Researcher: We are working on an antibody Fv against the small ribosomal subunit protein bS6 from Candidatus Tremblaya phenacola, and I want to learn what makes a design better here. These are the sequences, numbered straight along each chain.
Target: MNHYEIVYLMDAVNNKESASFFRELSGTVLSVGGLVHRYESWGKHILSYVIKNTPTAYYYCMNIECSCDSLIKINTKLKQNRTLLRFLIVKRKYKPTCKSVFIKALEKDNPSQDQKE
Starting design, HC then LC: VH: EVQLQESGPGLVKPSETLSLTCTVSGFSLSSYGVSWVRQPPGKGLEWLGVMYPRDYKVYNSVFKSRLTISKDNSKNQVSLKLSSVTAADTAVYYCARIEPGENYLAYWGQGTLVTVSS VL: DIVLTQSPDSLAVSLGERATINCRASESLLLFGLNQLHWFQQKPGQPPKLLIYRASNRASGIPDRFSGSGSRTDFTLTISSLQAEDVAVYYCHQNDGFSQTFGGGTKVEIK

Co-folded model of the target and the binder:
Amino acid sequence: MNHYEIVYLMDAVNNKESASFFRELSGTVLSVGGLVHRYESWGKHILSYVIKNTPTAYYYCMNIECSCDSLIKINTKLKQNRTLLRFLIVKRKYKPTCKSVFIKALEKDNPSQDQKE
Amino acid sequence: EVQLQESGPGLVKPSETLSLTCTVSGFSLSSYGVSWVRQPPGKGLEWLGVMYPRDYKVYNSVFKSRLTISKDNSKNQVSLKLSSVTAADTAVYYCARIEPGENYLAYWGQGTLVTVSS
Amino acid sequence: DIVLTQSPDSLAVSLGERATINCRASESLLLFGLNQLHWFQQKPGQPPKLLIYRASNRASGIPDRFSGSGSRTDFTLTISSLQAEDVAVYYCHQNDGFSQTFGGGTKVEIK
Repeated sequence: MNHYEIVYLMDAVNNKESASFFRELSGTVLSVGGLVHRYESWGKHILSYVIKNTPTAYYYCMNIECSCDSLIKINTKLKQNRTLLRFLIVKRKYKPTCKSVFIKALEKDNPSQDQKE
Repeated sequence: EVQLQESGPGLVKPSETLSLTCTVSGFSLSSYGVSWVRQPPGKGLEWLGVMYPRDYKVYNSVFKSRLTISKDNSKNQVSLKLSSVTAADTAVYYCARIEPGENYLAYWGQGTLVTVSS
Repeated sequence: DIVLTQSPDSLAVSLGERATINCRASESLLLFGLNQLHWFQQKPGQPPKLLIYRASNRASGIPDRFSGSGSRTDFTLTISSLQAEDVAVYYCHQNDGFSQTFGGGTKVEIK
């Protein structure tokens, strides 16, 4: 199991469906035997160059844990996505230290594993 | 060969807890998620919840307060418990495998009827 | 939660004629460039059987007379030439990883 960070960019039109995209990406990660540790909105930013007539983008960051084989499946799913302006997956050494509001909602049915081994 | 088989008591008294087991073969619960779905007689399909490989669970909000899903990877079993049952919980209960990364249910168990009656 | 509304509730079609079943979603099911809407056939006493996945792809072993179409919120299952063995209840289904929803079902009978 390795830790990865997925940064992805959405234009304003597709950003209206960001919650659905988050659920689908998270569900994909879970279904291939991974975990979602953190999800953040980094807000709207001006792009250094225009992508498809879009000068700004909404940035999102998802921190996951999965096997190398599972990451291949996730990457394929992201490459098939036609609503993202861009995405990047970076390997990280450690999981993030705190969880976002969305991760807290995902954990409502799954109590913290810190309680036992 | 991929197989799923539901088992449990056919009759449960009102207010008691319904307990079912899905026994799987031909695949590992460490690699595949399992979803629970039920069907009241003469009615449509209702999703209850899912158990993912890393013990992450999601419950249908309608049943969340009464529903527990657990698993034992070494026994190839996923368990369902539904507390405080009423006649409305009479249904055929199915388990089905989540296809990794694909979000559809290709393999289903045969189903087991549970009747809630005095 | 996503609601799936099927129409009609029941349908009587002559052998060899076309049957058309509709499913409407309360929000777009187009995720990752793919429509996450699936179709199942269920015969009495049997578990549901996957017919169509991701709106338009036939599952293994499913005859060519079954086809799916549609996108985003409006989807259609078509049986081009109804056979006796096609008498069943048909369900649409969505799964976004956090909730799953089935349509109410459409009973198809021979007229």
How does it sit?

Modeller: It lies mainly across the target's helical segment from Glu17 to Val32, reaching the loop at Gly33 and Gly34 and a second helical stretch around Lys77. On the HC, Tyr52 rests against target Leu30 and Ser31, Pro53 touches Gly33, and Arg54 forms a salt bridge with Glu65. The backbone of HC Gly101 hydrogen-bonds to Ser31 and Lys77. On the LC, Phe32 fills a pocket lined by Phe21, Leu25 and Lys77, while Asp96 pairs with Arg23. All of this, structures and binding outcomes alike, comes from a structure prediction model; no assay has measured any of it.

Researcher: Start with HC Tyr52 in CDR-H2, which touches target Leu30 and Ser31. Is Y52G predicted to strengthen or weaken the complex?

Modeller: It weakens it, by a large predicted margin, so the starting design remains the current lead. Tyrosine offers a broad aromatic ring to Leu30 and Ser31; glycine has no side chain to offer. That loss probably matters, although the model finds no trustworthy placement for the variant, so its new contacts can't be read.

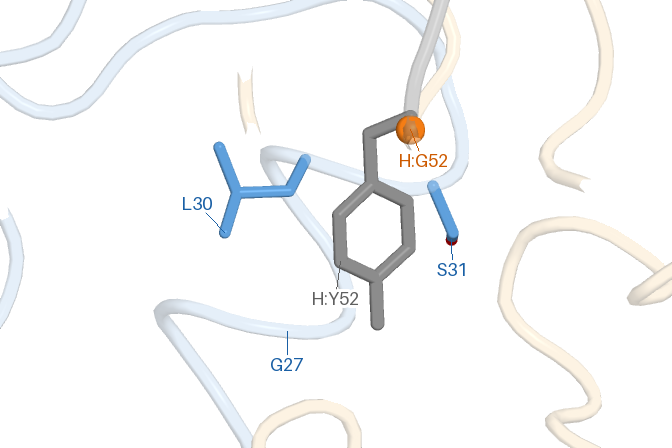
HC Y52G, with the old side chain in gray, the new residue in orange and target residues Gly27, Leu30 and Ser31 in blue; the variant is laid onto the earlier design's pose. Each close-up shows one of several predicted models, with close polar atoms joined by dashes; some don't hold up in repeat predictions, and the text doesn't count them.

Researcher: Next is a pair, HC Y52L with LC G33T. LC Gly33 is in CDR-L1, with only a marginal contact to target Asn81. Does Y52L/G33T impair predicted binding?

Modeller: Yes, predicted binding is badly impaired, and the current lead is unchanged. Leucine is greasy but lacks tyrosine's ring and hydroxyl, while threonine adds bulk where glycine had none. Either could be at fault. The model gives no dependable pose, and the pair can't be separated on this evidence.

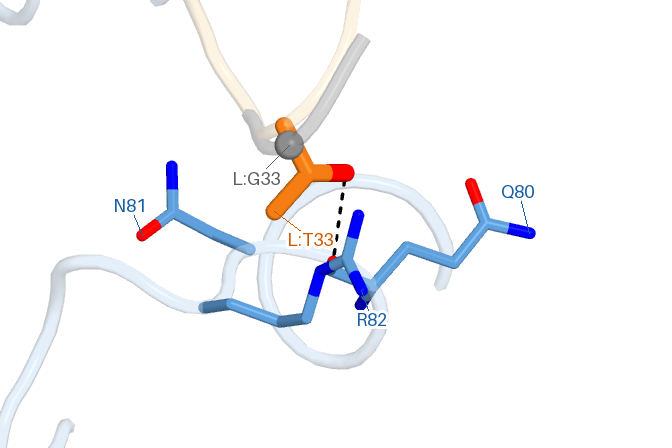
LC G33T, one of the two substitutions in this design, near target residues Gln80, Asn81 and Arg82.

Researcher: Now HC Y52L with LC F98Y. LC Phe98 is in CDR-L3, against target Arg23, Ser26, Leu30 and Leu106. Will Y52L/F98Y let the binder engage the target more strongly?

Modeller: No, far less strongly, according to the prediction; the lead stays put. F98Y keeps the aromatic ring and adds a polar hydroxyl, which may not suit the leucines nearby. But Y52L is present too, and again the pose can't be trusted, so the loss belongs to the pair.

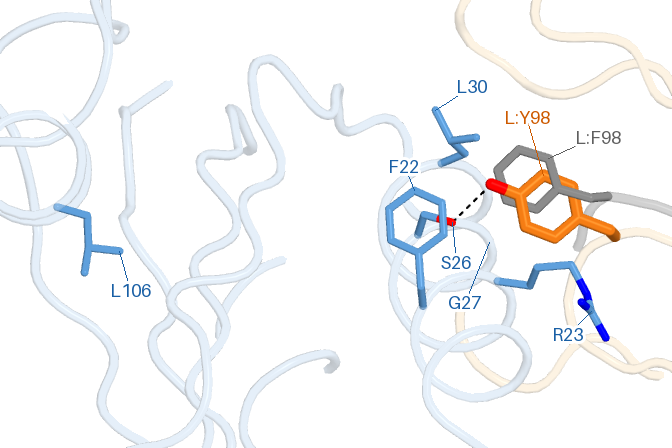
LC F98Y, one of the two substitutions in this design, near target residues Phe22, Arg23, Ser26, Gly27, Leu30 and Leu106.

Researcher: HC Tyr56 is also in CDR-H2 and leans on target Leu30. What is the expected affinity change for Y56S?

Modeller: None to speak of, as predicted, so the substitution is not carried forward. The much smaller serine still reaches Leu30. Elsewhere, HC Arg54 loses its contact with target Met1, and HC Asn103 swaps its hydrogen bond from Glu24 to Ser31. The full tyrosine ring seems dispensable here.

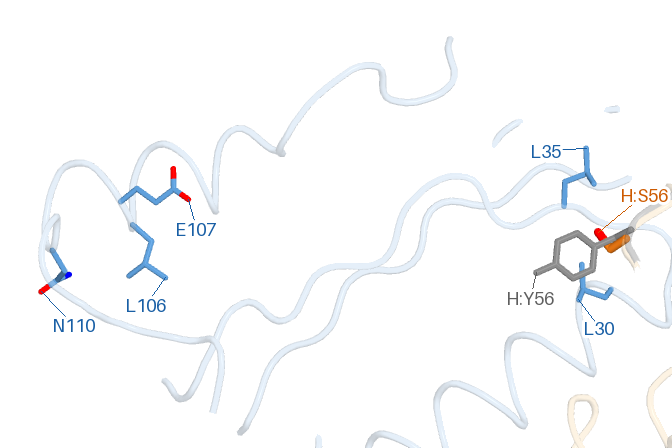
HC Y56S, with target residues Leu30, Leu35, Leu106, Glu107 and Asn110.

Researcher: Turn to LC Ser28 in CDR-L1, which only grazes target Glu17. How does S28R stack up against the current lead on predicted binding?

Modeller: Ahead of it, plainly though not hugely, and S28R becomes the current lead. Arginine reaches Glu17 and forms a salt bridge with it, where serine made only slight contact. Pairing opposite charges is the likely source of the gain. HC Asn103 also moves its hydrogen bond from Glu24 to Ser31.

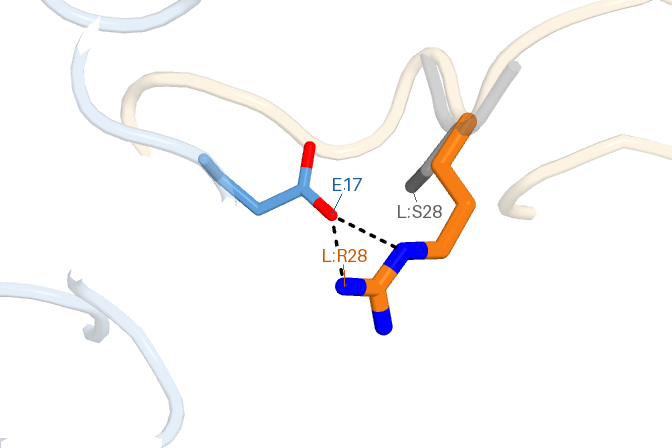
LC S28R, with target residue Glu17.

Researcher: On that lead, take LC Leu31 in CDR-L1, which lies against target Ser20 and Glu24. Is L31T predicted to strengthen or weaken the complex?

Modeller: It does neither in the prediction, and the S28R design remains the lead. The shorter, more polar threonine makes no lasting contact with the target, yet nothing measurable in the ranking is lost. The leucine's contacts are probably worth little, perhaps because its neighbours there are polar.

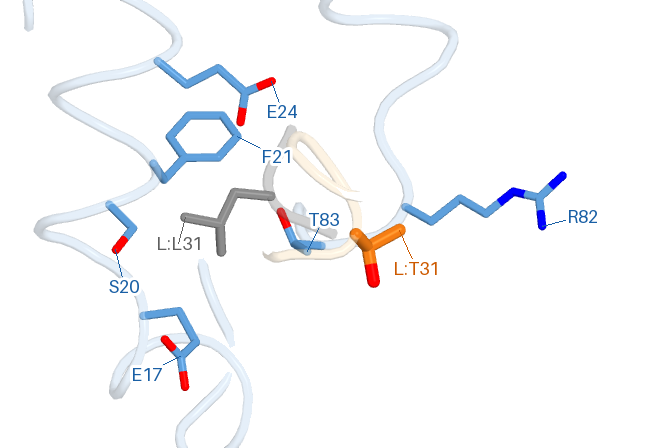
LC L31T, with target residues Glu17, Ser20, Phe21, Glu24, Arg82 and Thr83.

Researcher: HC Asn103 in CDR-H3 now hydrogen-bonds to target Ser31. Does N103L impair predicted binding?

Modeller: No; predicted binding is left intact, and the lead does not change. Leucine can't make the hydrogen bond, but it settles against target Gly27 instead. One modest contact seems to replace another.

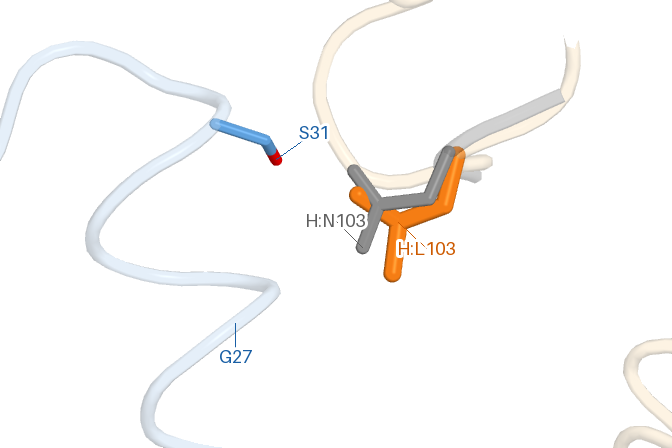
HC N103L, with target residues Gly27 and Ser31; the old binder is laid onto the new pose.

Researcher: HC Arg54 in CDR-H2 touches target Gly33 and Leu35 and holds the salt bridge with Glu65. Will R54I let the binder engage the target more strongly?

Modeller: No, much less strongly, by the model's reckoning, and the lead stands. Isoleucine keeps the contacts with Gly33 and Leu35, but it has no charge, so the salt bridge with Glu65 disappears. That missing charge pair is the best explanation for the drop.

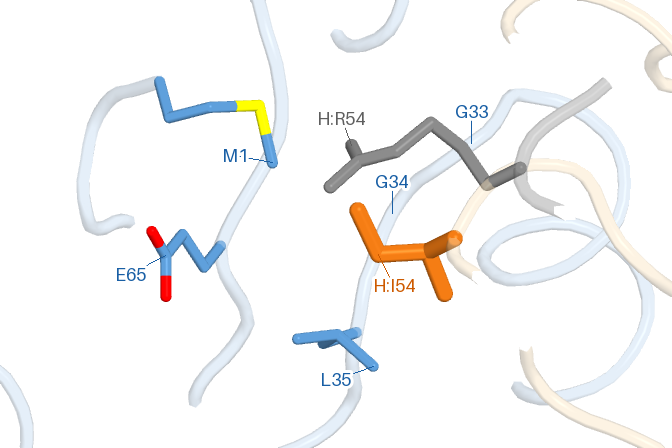
HC R54I, with target residues Met1, Gly33, Gly34, Leu35 and Glu65.

Researcher: Two neighbours in CDR-H2 change together next: HC Pro53, against target Gly33, and HC Tyr56, against Leu30 and Gln115. What is the expected affinity change for P53T/Y56K?

Modeller: A large decrease, so the current lead is kept. The pair puts a polar side chain at 53 and a positive charge at 56, beside Leu30. Lysine's charge may suit that greasy neighbour poorly. Still, the variant has no reliable pose, and nothing here says which substitution does the damage.

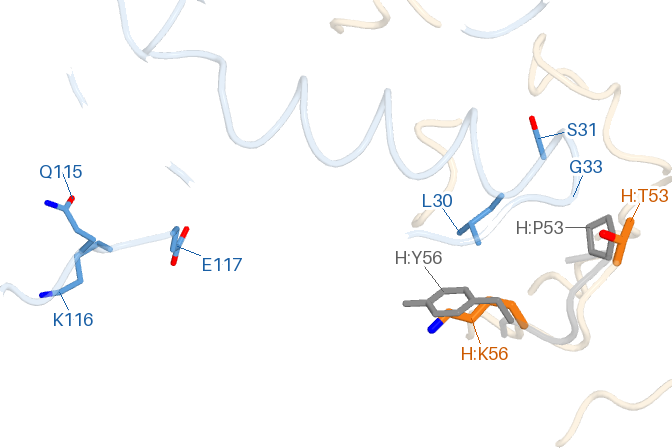
HC P53T/Y56K, with target residues Leu30, Ser31, Gly33, Gln115, Lys116 and Glu117.

Researcher: Then HC Y52S with LC L31R, one in each chain. How does Y52S/L31R stack up against the current lead on predicted binding?

Modeller: Far behind it, and the lead is unchanged. Serine keeps a hydroxyl at 52 but drops the ring that met Leu30 and Ser31. Arginine at LC 31 brings a long charged chain near target Ser20 and Glu24. The model can't place the variant with confidence, so the cause within the pair stays open.

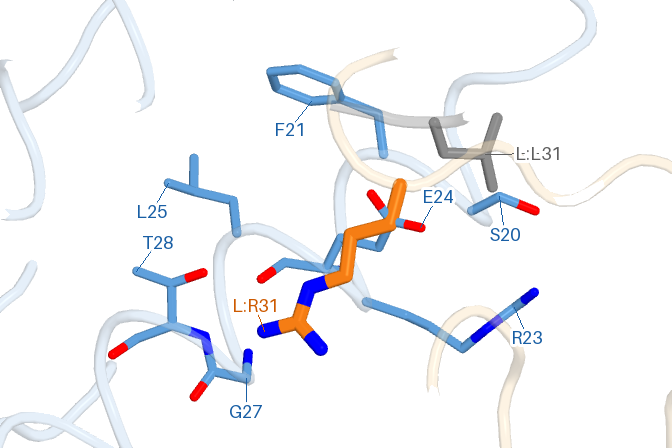
LC L31R, one of the two substitutions in this design, near target residues Ser20, Phe21, Arg23, Glu24, Leu25, Gly27 and Thr28; the variant is laid onto the earlier design's pose.

Researcher: Y52L has only appeared with a partner so far. On its own, is it predicted to strengthen or weaken the complex?

Modeller: It weakens it, again by a wide predicted margin, and the lead holds. This time the contacts can be read: leucine still meets target Leu30 but loses Ser31. Greasiness alone doesn't seem to replace the larger aromatic side chain. It also means Y52L could account for the losses seen alongside G33T and F98Y, leaving those two unjudged.

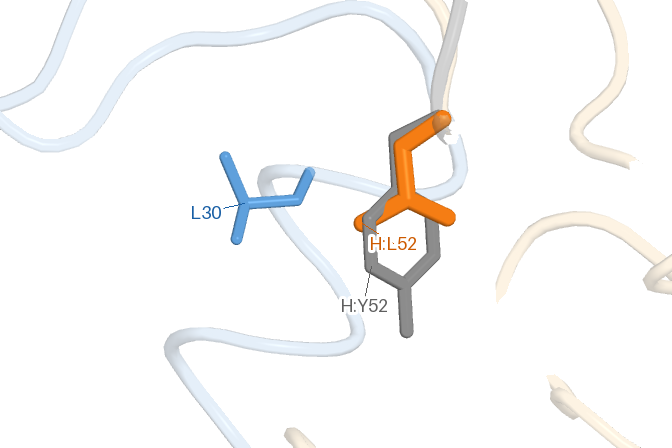
HC Y52L, with target residue Leu30; the old binder is laid onto the new pose.

Researcher: Back to HC Asn103 and its hydrogen bond to Ser31. Does N103S impair predicted binding?

Modeller: No; the prediction leaves binding about where it was, and the lead is retained. The shorter serine makes no lasting contact with the target. Since leucine at 103 also comes out level, the asparagine's hydrogen bond probably contributes little.

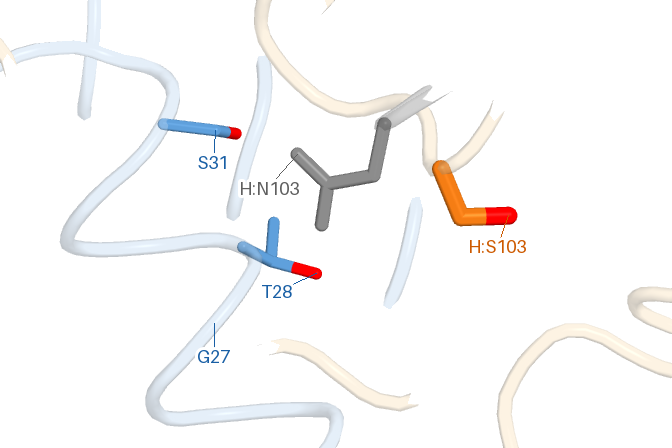
HC N103S, with target residues Gly27, Thr28 and Ser31.

Researcher: Next, HC K57T in CDR-H2 and HC G101M in CDR-H3. Lys57 has no lasting target contact in this lead; the backbone of Gly101 hydrogen-bonds to target Ser31 and Lys77. Will K57T/G101M let the binder engage the target more strongly?

Modeller: Yes, more strongly, the model predicts, and the pair joins S28R in the current lead. Met101 keeps both backbone hydrogen bonds and adds side-chain contact with Thr28, Val32, Lys73, Ile74 and Lys77. Thr57 touches the target no more than Lys57 did. The new contacts therefore point to methionine's long, greasy side chain, but the two are never tested apart, so the gain is formally shared.

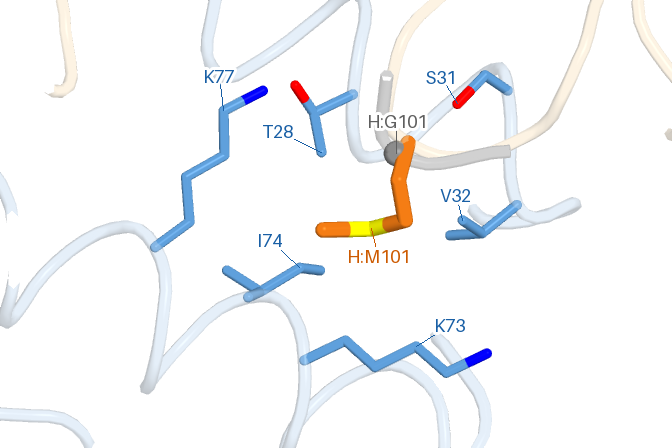
HC G101M, one of the two substitutions in this design, with target residues Thr28, Ser31, Val32, Lys73, Ile74 and Lys77.

Researcher: At HC Tyr52 once more, isoleucine is another greasy option. What is the expected affinity change for Y52I?

Modeller: A large decrease, so the lead stays as it is. Isoleucine, like leucine, is smaller than tyrosine and has no ring to set against Leu30 and Ser31. The pose is too uncertain to show what contacts remain.

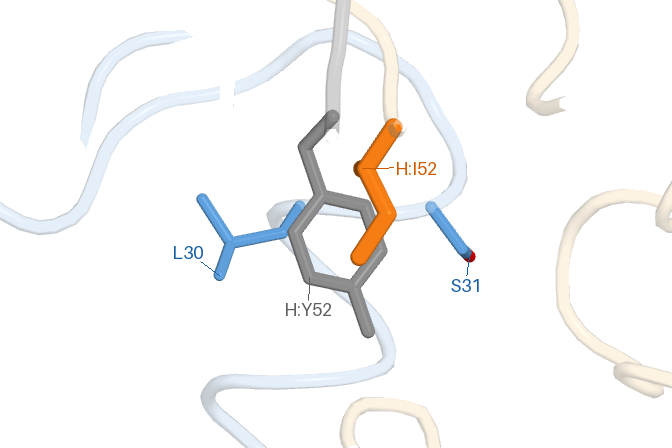
HC Y52I, with target residues Leu30 and Ser31.

Researcher: Now HC N103L returns, joined by LC G97P in CDR-L3. In this lead, Asn103 has only slight contact with target Gly27, Thr28 and Ser31, and LC Gly97 only slight contact with Gly27. How does N103L/G97P stack up on predicted binding?

Modeller: Ahead of it, by a clear step, and both substitutions enter the current lead. Leu103 now rests on Gly27 and Ser31, and Pro97 meets Gly27 from the LC side. Two larger nonpolar side chains probably cover this small-residue patch better. N103L is level by itself on an earlier lead, but neither substitution is tested alone on this one, so the credit stays joint.

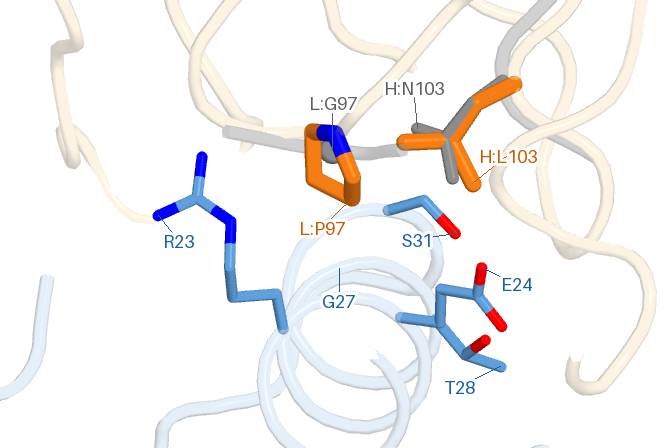
HC N103L with LC G97P, and target residues Arg23, Glu24, Gly27, Thr28 and Ser31.

Researcher: LC Arg28 now makes only a fleeting contact with Glu17. Take it back to serine and add N57T in CDR-L2, where Asn57 has no lasting target contact. Is R28S/N57T predicted to strengthen or weaken the complex?

Modeller: It does neither, on the model's estimate, and the lead keeps Arg28 and Asn57. Neither new residue holds a lasting target contact. The pose shifts, and LC Pro97 picks up Arg23. Arginine's earlier advantage may have faded as its contact with Glu17 loosened, though the second substitution and the shift cloud that reading.

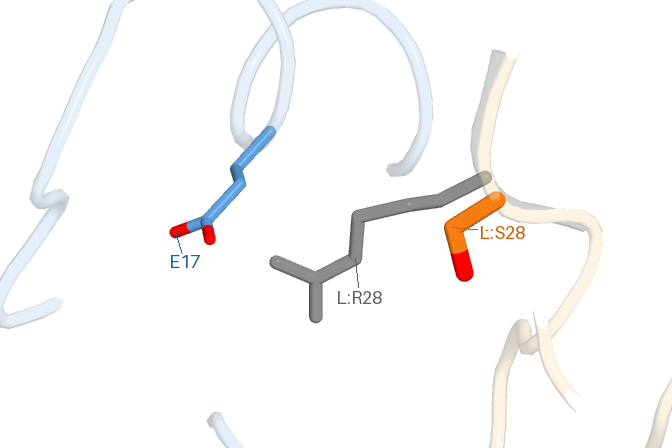
LC R28S, one of the two substitutions in this design, with target residue Glu17.

Researcher: Next, HC P53A with LC L34N. Pro53 lies against target Gly33; LC Leu34, in CDR-L1, lies against Glu24 and Thr28. Does P53A/L34N impair predicted binding?

Modeller: No; predicted binding is left intact, and the lead is not replaced. Ala53 only skims Gly33, and Asn34 gives up Glu24 and Thr28 for a slight touch on Lys77. HC Tyr52 also loses Ser31, but LC Gln36 gains a hydrogen bond to Glu24, which may offset some of this.

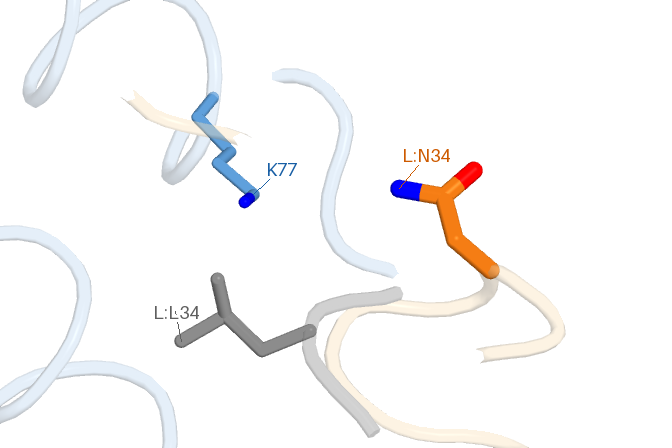
LC L34N, one of the two substitutions in this design, with target residue Lys77; the old binder is laid onto the new pose.

Researcher: So which design is best overall?

Modeller: The one carrying LC S28R, HC K57T/G101M and HC N103L with LC G97P. It is predicted to bind far better than the starting design, and its modelled interface is confident.
Best design, HC then LC: VH: EVQLQESGPGLVKPSETLSLTCTVSGFSLSSYGVSWVRQPPGKGLEWLGVMYPRDYTVYNSVFKSRLTISKDNSKNQVSLKLSSVTAADTAVYYCARIEPMELYLAYWGQGTLVTVSS VL: DIVLTQSPDSLAVSLGERATINCRASERLLLFGLNQLHWFQQKPGQPPKLLIYRASNRASGIPDRFSGSGSRTDFTLTISSLQAEDVAVYYCHQNDPFSQTFGGGTKVEIK

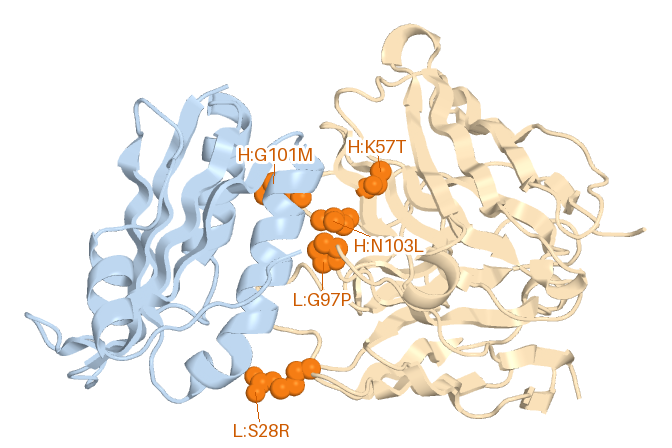
The whole complex, with the target in pale blue, the binder in pale orange and the side chains that differ from the start as orange spheres.

Researcher: What, then, does this target want from a binder?

Modeller: The predictions favor keeping two HC residues above all. Position 52 wants tyrosine against Leu30 and Ser31: glycine, leucine and isoleucine each cost a great deal alone, and serine does so alongside L31R. Position 54 wants a positive charge facing Glu65, since isoleucine keeps the nearby contacts and still loses heavily.

They also favor filling the space around Gly27 to Lys77 with nonpolar side chains: methionine at HC 101, and leucine at HC 103 together with proline at LC 97. Both gains come from pairs, so the individual shares are unsettled. Arginine at LC 28 helps when it arrives, facing Glu17, but its value in the best design is doubtful.

Other positions look forgiving. HC 56 accepts serine, LC 31 accepts threonine, and HC 53 and LC 34 accept alanine and asparagine together. What to avoid is trimming Tyr52 or removing the charge at Arg54. P53T/Y56K is also best avoided as a pair, though which half hurts is unknown. LC Phe32 and Asp96 hold broad contact and a salt bridge with Arg23, respectively, but neither is varied here, so their importance is only a reasonable guess.